Design review of a minibinder against a DUF1436 domain-containing protein

The starting design was a 70-residue minibinder that lay against its target, a DUF1436 domain-containing protein from Pseudomonadota, mainly through its N-terminal loop and its first and third helices. Every structure and binding outcome described here was predicted by computation, not measured.

Target sequence: MNTDFDQGLNAGVKFNGDFYSVKTYSGYRLLRADPQGHEHILSPDVNDSQLGNAVLDSLYKSRLIDPDDDFFDNERAGERYKEWIKQVMEIYNYRSKRQLFKKMKSCNICLLDSVITITPSGHEKLELWTGKGIVEADYVVIPADSSPEEIGAALRLAFSRCRSYV

Starting binder sequence: DVPYVDFGGNIDRVMKLVEELYNEKKEEGKLTEKMEKVYKKIKKLYKNREKFSLEEFQTYVFEFYKLVYQ

The two are predicted to dock like this:
């Protein structure tokens, strides 16, 4: 593994109006949700500071992982996703994946070189988020030493810039 | 920005990484027939958005990734 590579600290956030899901992303050039980081599930009514603290916790648990590690084995990825869907649908009493995903927005967050960058996305298919409709001017960029309140506000701003085609 | 695919990440960025890894292996003279086959499956899935399956895309992306880093 090349250790001269700096990928920064990474997190992913989803929001559908009923909850925020904040996950740590770890890996090597390709990231995936890291179970060791534990997911934050938050009410839409949390304040910006609470949201920002969850983001910071998730970011600082991000780790570089040897690319030949079992972490990247694919046989468990679909099962973890299906289990997550089952869990959140049960908690929020959704009767379909459409109820869960129809209004869902996704942002990724990277802390690198003393900067936090929050990237909004386009909701292209029910379970697919891409760069569709998003330009670099849409990114929300703040100092890495921003307060939790500033980070939470920045994340909400980035969610306001997400697009939907679903 | 480092791509992620789990839980419906940004597949455009994932595809950029896949292309990058493919080109790196090509330039090193280390592309295998298995890498080529999996790469072509990923490209086909990426281009065919009408019936896109995130589970299938993830499967082939991680398969390709493991082949590259074995």
């Amino acid at each position: 593994m090349n250790t001269d590579f700096d990928q920064g600290l990474n997190a992913g956030v989803k929001f559908n109006g009923d909850f925020y899901s904040v996950k740590t992303y770890s890996g090597y050039r390709l990231l995936r949700a890291d179970p060791q980081g534990h997911e934050h599930i938050l009410s839409p009514d949390v304040n910006d500071s609470q949201l920002g603290n969850a983001v910071l916790d998730s970011l600082y648990k991000s780790r570089l992982i040897d690319p030949d590690d079992d972490f990247f084995d694919n046989e468990r990825a679909g099962e973890r996703y299906k289990e997550w869907i089952k869990q959140v649908m049960e908690i929020y009493n959704y009767r379909s994946k459409r109820q869960l995903f129809k209004k869902m927005k996704s942002c990724n967050i990277c802390l690198l070189d003393s900067v936090i960058t929050i990237t909004p996305s386009g909701h292209e298919k029910l379970e697919l988020w891409t760069g569709k409709g998003i330009v670099e001017a849409d990114y929300v960029v703040i100092p890495a030493d921003s307060s939790p309140e500033e980070i939470g506000a920045a994340l909400r701003l980035a969610f306001s810039r997400c697009r939907s085609y679903v | 920005d480092v791509p992620y695919v789990d839980f419906g990440g940004n597949i455009d960025r994932v595809m950029k990484l896949v292309e990058e890894l493919y080109n790196e292996k090509k330039e090193e003279g280390k592309l295998t027939e298995k890498m080529e086959k999996v790469y072509k499956k990923i490209k086909k899935l990426y281009k065919n958005r009408e019936k896109f399956s995130l589970e299938e895309f993830q499967t082939y992306v991680f398969e390709f990734y493991k082949l590259v880093y074995q």

The binder's N-terminal loop paired its backbone with target Leu31 and set Phe7 against target Tyr81 and Trp84. Its first helix offered Glu20 and Glu24 to target Arg29, while the aromatic side chains of its third helix covered target Tyr28, Leu30, Pro67 and Phe72. This design was the first baseline, the running best on which each mutant was built and against which it was judged.

With glutamate in place of Tyr4, the binder was expected to bind about as tightly. The tyrosine had rested on target Tyr25, Leu31 and Asn108. In a shifted pose, the glutamate formed a salt bridge with target Lys23 and binder Asp6 formed another with target Lys14, perhaps offsetting the lost packing. The swap was not kept.

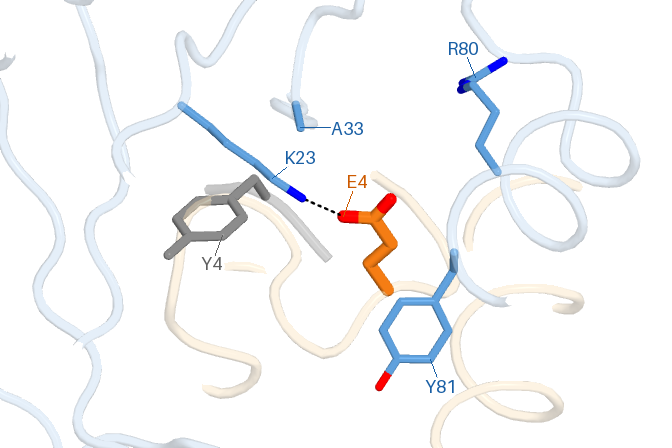
Glutamate (orange) in place of Tyr4 (gray), with target Lys23, Ala33, Arg80 and Tyr81 in blue and the old binder laid onto the new pose. Only one of the repeated predictions is pictured each time, with dashes for its possible hydrogen bonds; the description keeps to bonds found in a majority of the models.

Alanine in place of Pro3, arginine in place of Asn10 and valine in place of Phe62 were together annotated as affinity-enhancing in the prediction. Ala3, with a backbone NH that proline lacks, added a hydrogen bond to target Arg29. Arg10 extended its position's reach from target Thr130 to Ser121 and Gly131, while Val62 kept only target Phe72 of the ring's partners. No swap could be credited alone, and all three entered the new baseline.

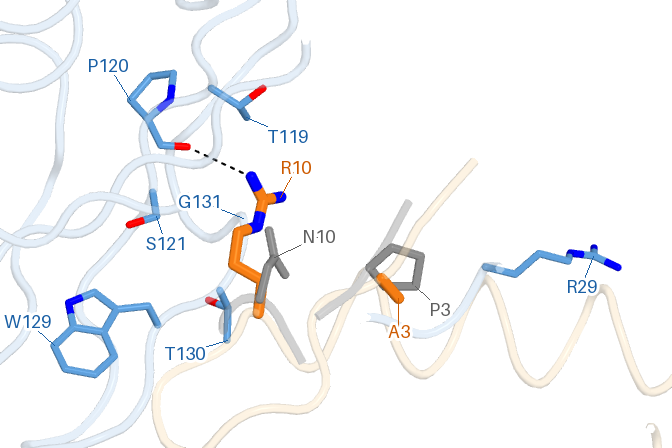
Arginine in place of Asn10 and alanine in place of Pro3, with target Arg29, Ser121, Thr130 and Gly131.

In the computational screen, glutamine in place of Tyr4, proline in place of Phe7 and lysine in place of Thr59 were predicted to weaken binding greatly. The old residues had touched target Tyr25, Tyr81 and Asn74 respectively. The mutant could not be placed reliably, leaving no new contacts to interpret.

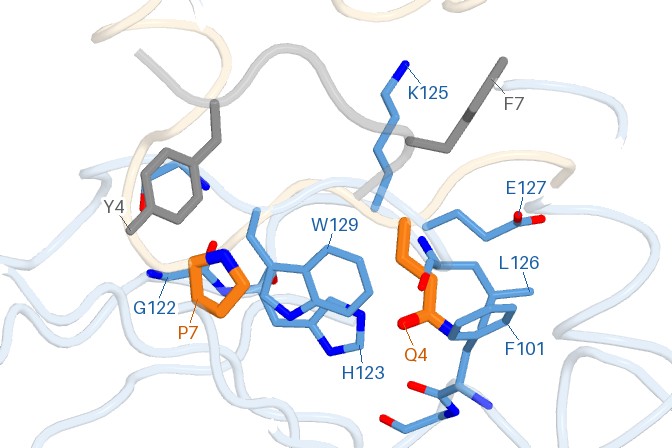
Glutamine in place of Tyr4 and proline in place of Phe7, laid onto the earlier pose, with target Phe101, Lys125 and Trp129.

Judged against the baseline, the mutant with tryptophan in place of Asp6, glutamine in place of Asp12 and tryptophan in place of Arg49 had a looser predicted hold. Salt bridges from Asp6 to target Arg32 and from Arg49 to target Glu124 disappeared. Both tryptophans found packing partners, but these may not have repaid the lost charge pairs.

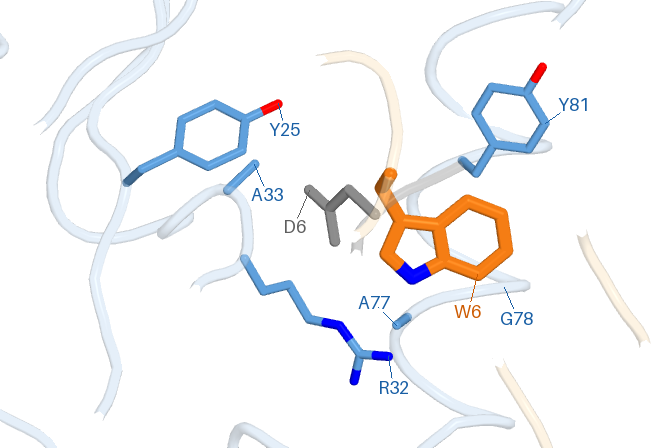
Tryptophan in place of Asp6, with target Tyr25, Arg32, Ala77 and Gly78.

With glutamine in place of Val5, threonine in place of Arg13 and tryptophan in place of Leu17, the binder was expected to bind far less tightly. Gln5 gave up target Leu30, and Thr13 lost target Thr119. Trp17 stayed on target Arg29 and Leu30, but binder Glu20 lost its salt bridge to that arginine, possibly through crowding.

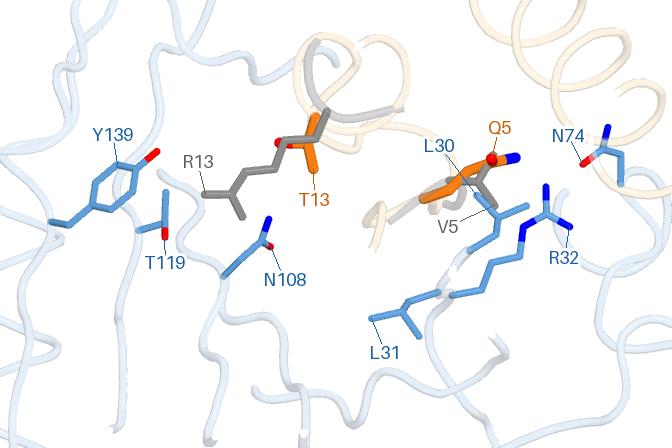
Glutamine in place of Val5 and threonine in place of Arg13, with target Leu30, Arg32 and Thr119.

The computed annotation for glutamine in place of Arg10, tyrosine in place of Leu21 and valine in place of Phe52 was affinity-reducing. Gln10 traded packing around target Thr130 for a hydrogen bond to target Asn108, and Val52 no longer reached target Leu128. Closer contact between Tyr21 and target Arg29 apparently did not compensate.

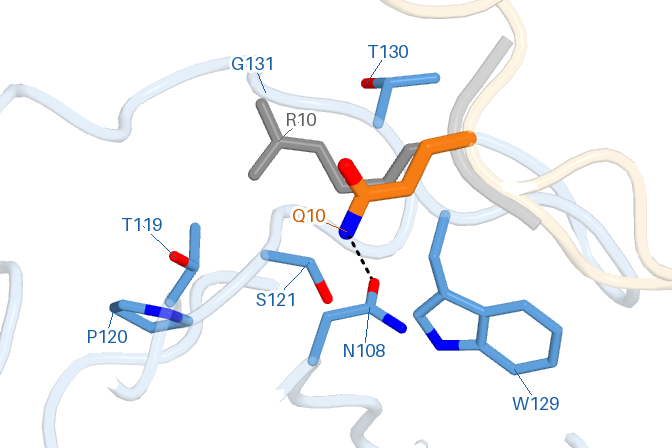
Glutamine in place of Arg10, with target Asn108, Ser121, Thr130 and Gly131.

On its own, glutamine in place of Tyr4 was predicted to leave binding about unchanged, and the baseline stood. The tyrosine had lain against target Asn10, Ala11, Tyr25, Leu31 and Asn108, whereas the glutamine found no lasting partner. The ring therefore seemed to matter less than its contacts suggested.

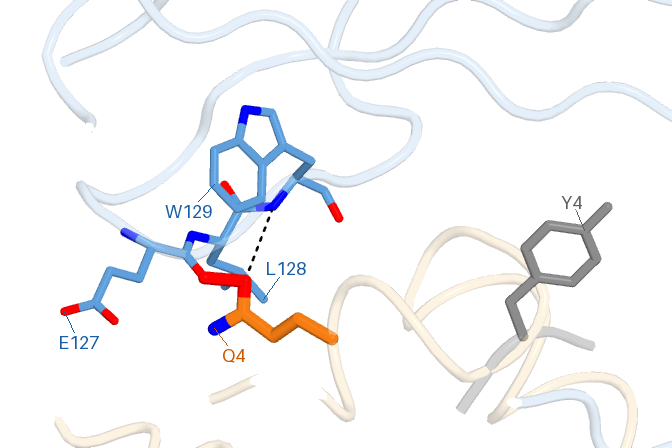
Glutamine in place of Tyr4, with target Glu127, Leu128 and Trp129 and the old binder laid onto the new pose.

Against the baseline, the mutant with serine in place of Ile11, tryptophan in place of Tyr65 and phenylalanine in place of Lys66 had a much looser modelled hold. Ser11 lost the packing on target Leu128 and Thr130. Phe66 could not donate the lysine's hydrogen bonds to the target backbone from Pro67 to Asp69. Trp65 remained well packed, so the other swaps seemed likelier causes.

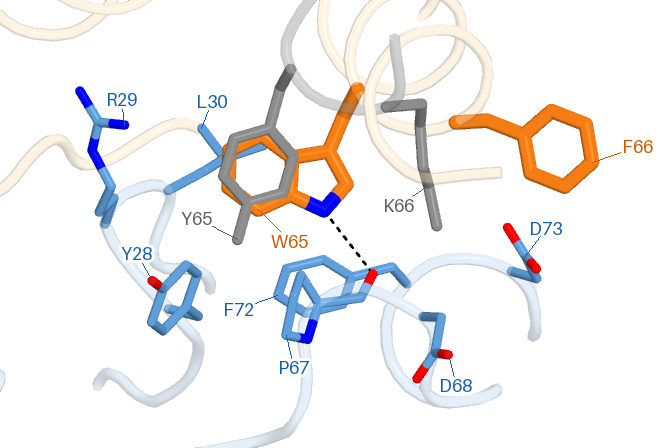
Tryptophan in place of Tyr65 and phenylalanine in place of Lys66, with target Tyr28, Pro67, Phe72 and Asp73.

With lysine in place of Tyr4, glycine in place of Ile11 and tyrosine in place of Leu17, the binder was expected to bind far less tightly. No dependable pose emerged. Glycine removed the side chain that had covered target Leu128 and may have destabilized the first helix, but its effect was not isolated.

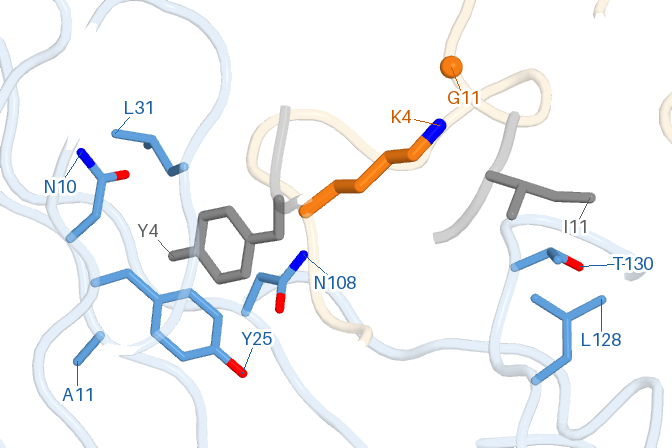
Lysine in place of Tyr4 and glycine in place of Ile11, with target Tyr25, Leu31, Leu128 and Thr130.

Valine in place of Ala3, leucine in place of Tyr4 and aspartate in place of Leu17 received a computed annotation of strongly affinity-reducing. The pose moved, position 3 lost its backbone bonds to target Arg29 and Leu31, and binder Ile11 left target Leu128. Asp17 gained a salt bridge to target Arg29 but gave up target Leu30, a nonpolar neighbor probably ill suited to a carboxylate.

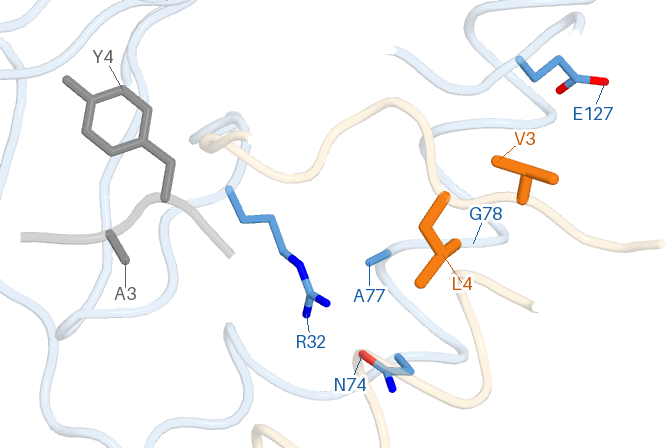
Leucine in place of Tyr4 and valine in place of Ala3, with target Ala77, Gly78 and Glu127 and the old binder laid onto the new pose.

In the screen, lysine in place of Thr59 was predicted to leave binding essentially unchanged. The threonine's hydrogen bond to target Asn74 gave way to a glancing contact, which suggested that the bond was dispensable. The baseline kept its threonine.

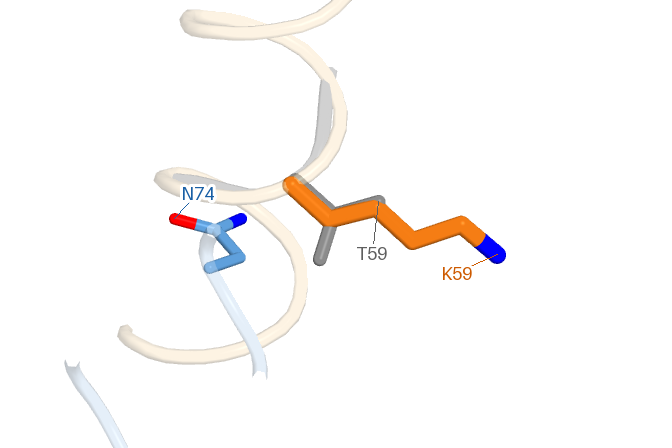
Lysine in place of Thr59, with target Asn74.

Compared with the baseline, the mutant with leucine in place of Tyr69 had a looser predicted hold. Leucine still met target Tyr28 and Pro67, but the hydrogen bond to target Arg29 was gone, as was binder Lys66's packing on target Pro67. The site appeared to reward tyrosine's combination of a ring and a polar tip.

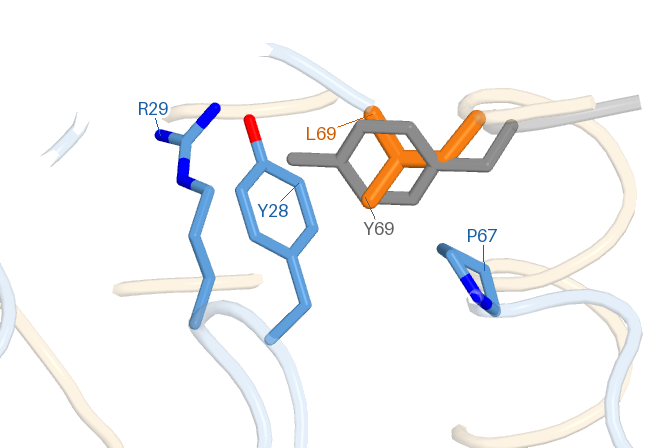
Leucine in place of Tyr69, with target Tyr28, Arg29 and Pro67.

With asparagine in place of Phe7, valine in place of Asp12 and tyrosine in place of Gln58, the binder was expected to bind much less tightly. Asn7 still touched target Tyr81, and Tyr58 made a backbone hydrogen bond to target Asn74. Val12, however, lost target Thr130 and Gly131, and binder Phe52 left target Leu128. Either this loosening or the missing ring at position 7 could have contributed.

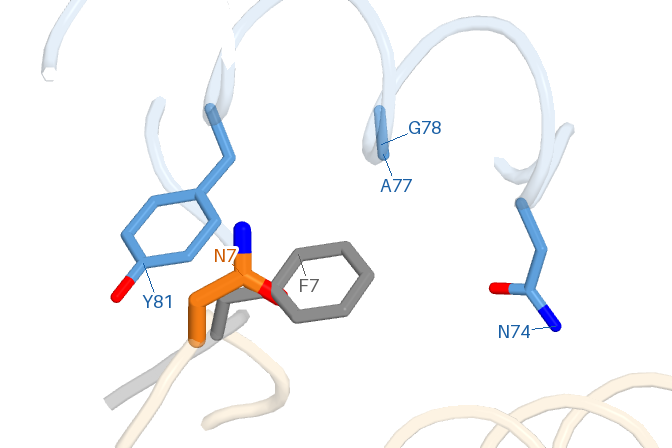
Asparagine in place of Phe7, with target Asn74, Ala77, Gly78 and Tyr81.

The computed annotation for serine in place of Asp1, arginine in place of Tyr4 and isoleucine in place of Arg10 was roughly affinity-neutral. Position 1 stayed peripheral. Arg4 kept target Tyr25 and Asn108 despite the like charge of nearby target Lys14, and Ile10 kept target Ser121 and Thr130, hinting that position 10 needed packing more than charge. None was carried forward.

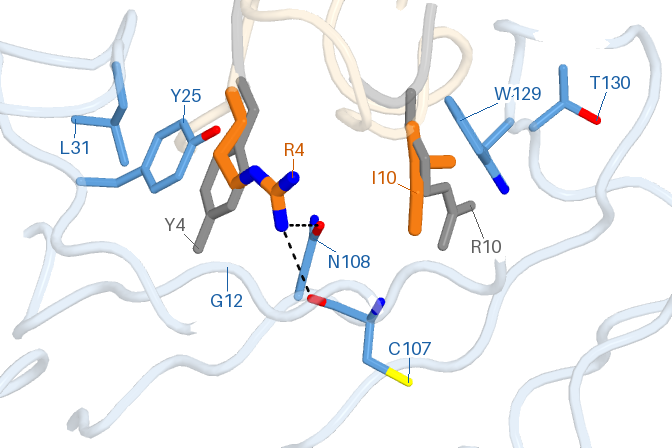
Arginine in place of Tyr4 and isoleucine in place of Arg10, with target Tyr25, Cys107, Asn108 and Thr130.

Screened alone, proline in place of Phe7 was predicted to weaken binding greatly. The pose changed, position 7 moved from target Tyr81 to Asn108, and binder Val5, Arg10 and Ile11 all lost packing. Proline both removed the aromatic ring and constrained the backbone, probably reshaping the loop. This swap could account for the earlier loss alongside Gln4 and Lys59, each about neutral alone.

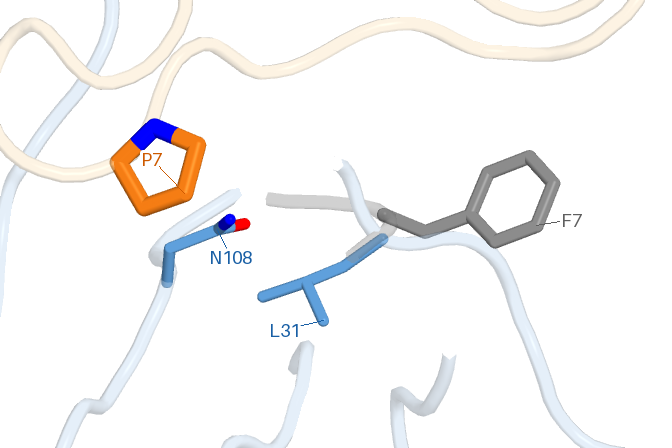
Proline in place of Phe7, with target Leu31 and Asn108 and the old binder laid onto the new pose.

Judged against the baseline, the mutant with arginine in place of Asp1, aspartate in place of Ala3 and serine in place of Tyr65 had a far looser computed hold. Arg1 remained marginal, and Asp3 preserved the backbone pairing. Ser65 only grazed target Leu30, losing target Pro67, Phe72 and the bond to Tyr28, so the missing ring was the likeliest cause.

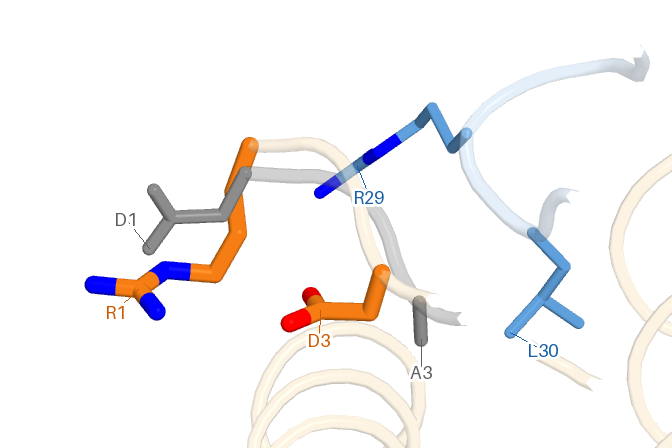
Aspartate in place of Ala3 and arginine in place of Asp1, with target Arg29 and Leu30.

With aspartate in place of Arg13, the binder was expected to bind more tightly, and this mutant became the baseline. Arginine had packed against and hydrogen-bonded to target Thr119, while aspartate had no persistent partner, so local contacts did not explain the gain. Elsewhere, binder Tyr4 gained target Arg32 and Ala33, and binder Phe7 gained target Lys14, possibly reflecting a better-seated loop.

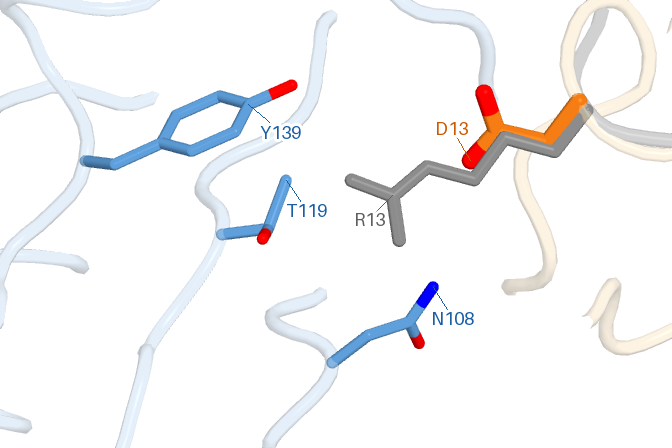
Aspartate in place of Arg13, with target Asn108, Thr119 and Tyr139.

The predicted annotation for valine in place of Leu54 was affinity-reducing. Both side chains merely brushed target Glu127 and Leu128, yet binder Phe7 lost target Lys14, Trp84 and Phe101. The longer leucine may have helped indirectly by supporting the loop.

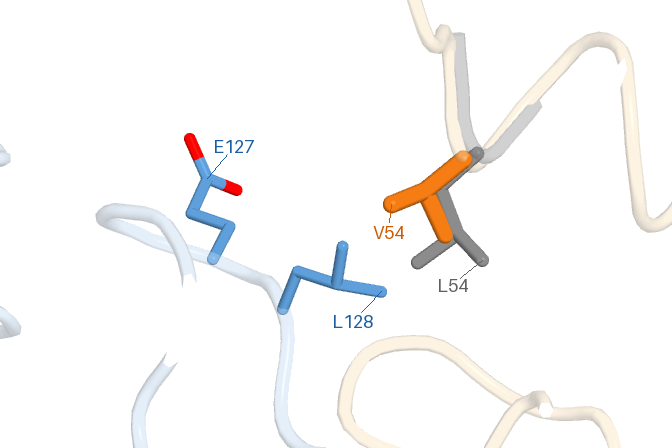
Valine in place of Leu54, with target Glu127 and Leu128.

The best design overall carried alanine in place of Pro3, arginine in place of Asn10, aspartate in place of Arg13 and valine in place of Phe62. It was predicted to bind far better than the start, with a confidently modelled interface.

Final binder sequence: DVAYVDFGGRIDDVMKLVEELYNEKKEEGKLTEKMEKVYKKIKKLYKNREKFSLEEFQTYVVEFYKLVYQ

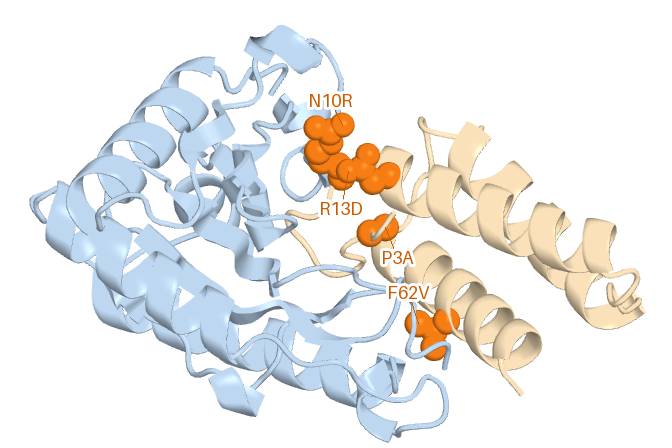
The whole final complex, with the target in pale blue, the binder in pale orange and the side chains that differ from the start as orange spheres.

The predictions favored a binder loop whose backbone paired with target Arg29 and Leu31 through Ala3 and Val5, with acidic Asp6 against target Arg32 and aromatic Phe7 among target Tyr81, Trp84, Phe101 and Trp129. Single swaps supported tyrosine over leucine at binder position 69, leucine over valine at 54 and aspartate over arginine at 13. Positions 4 and 59 tolerated the single swaps tried.

On the less certain evidence of combined swaps, the predictions also favored nonpolar Ile11 and Phe52 on target Leu128, Leu17 beside target Leu30, and a side chain at 10 able to pack on target Ser121 and Thr130. In the third helix, they favored an aromatic ring at 65 and a hydrogen-bond donor at 66 facing the target's Pro67 loop. They argued most clearly against proline at binder position 7 and, more tentatively, against shrinking Ile11 or Tyr65 or trading the salt bridges of Asp6 and Arg49 for bulk.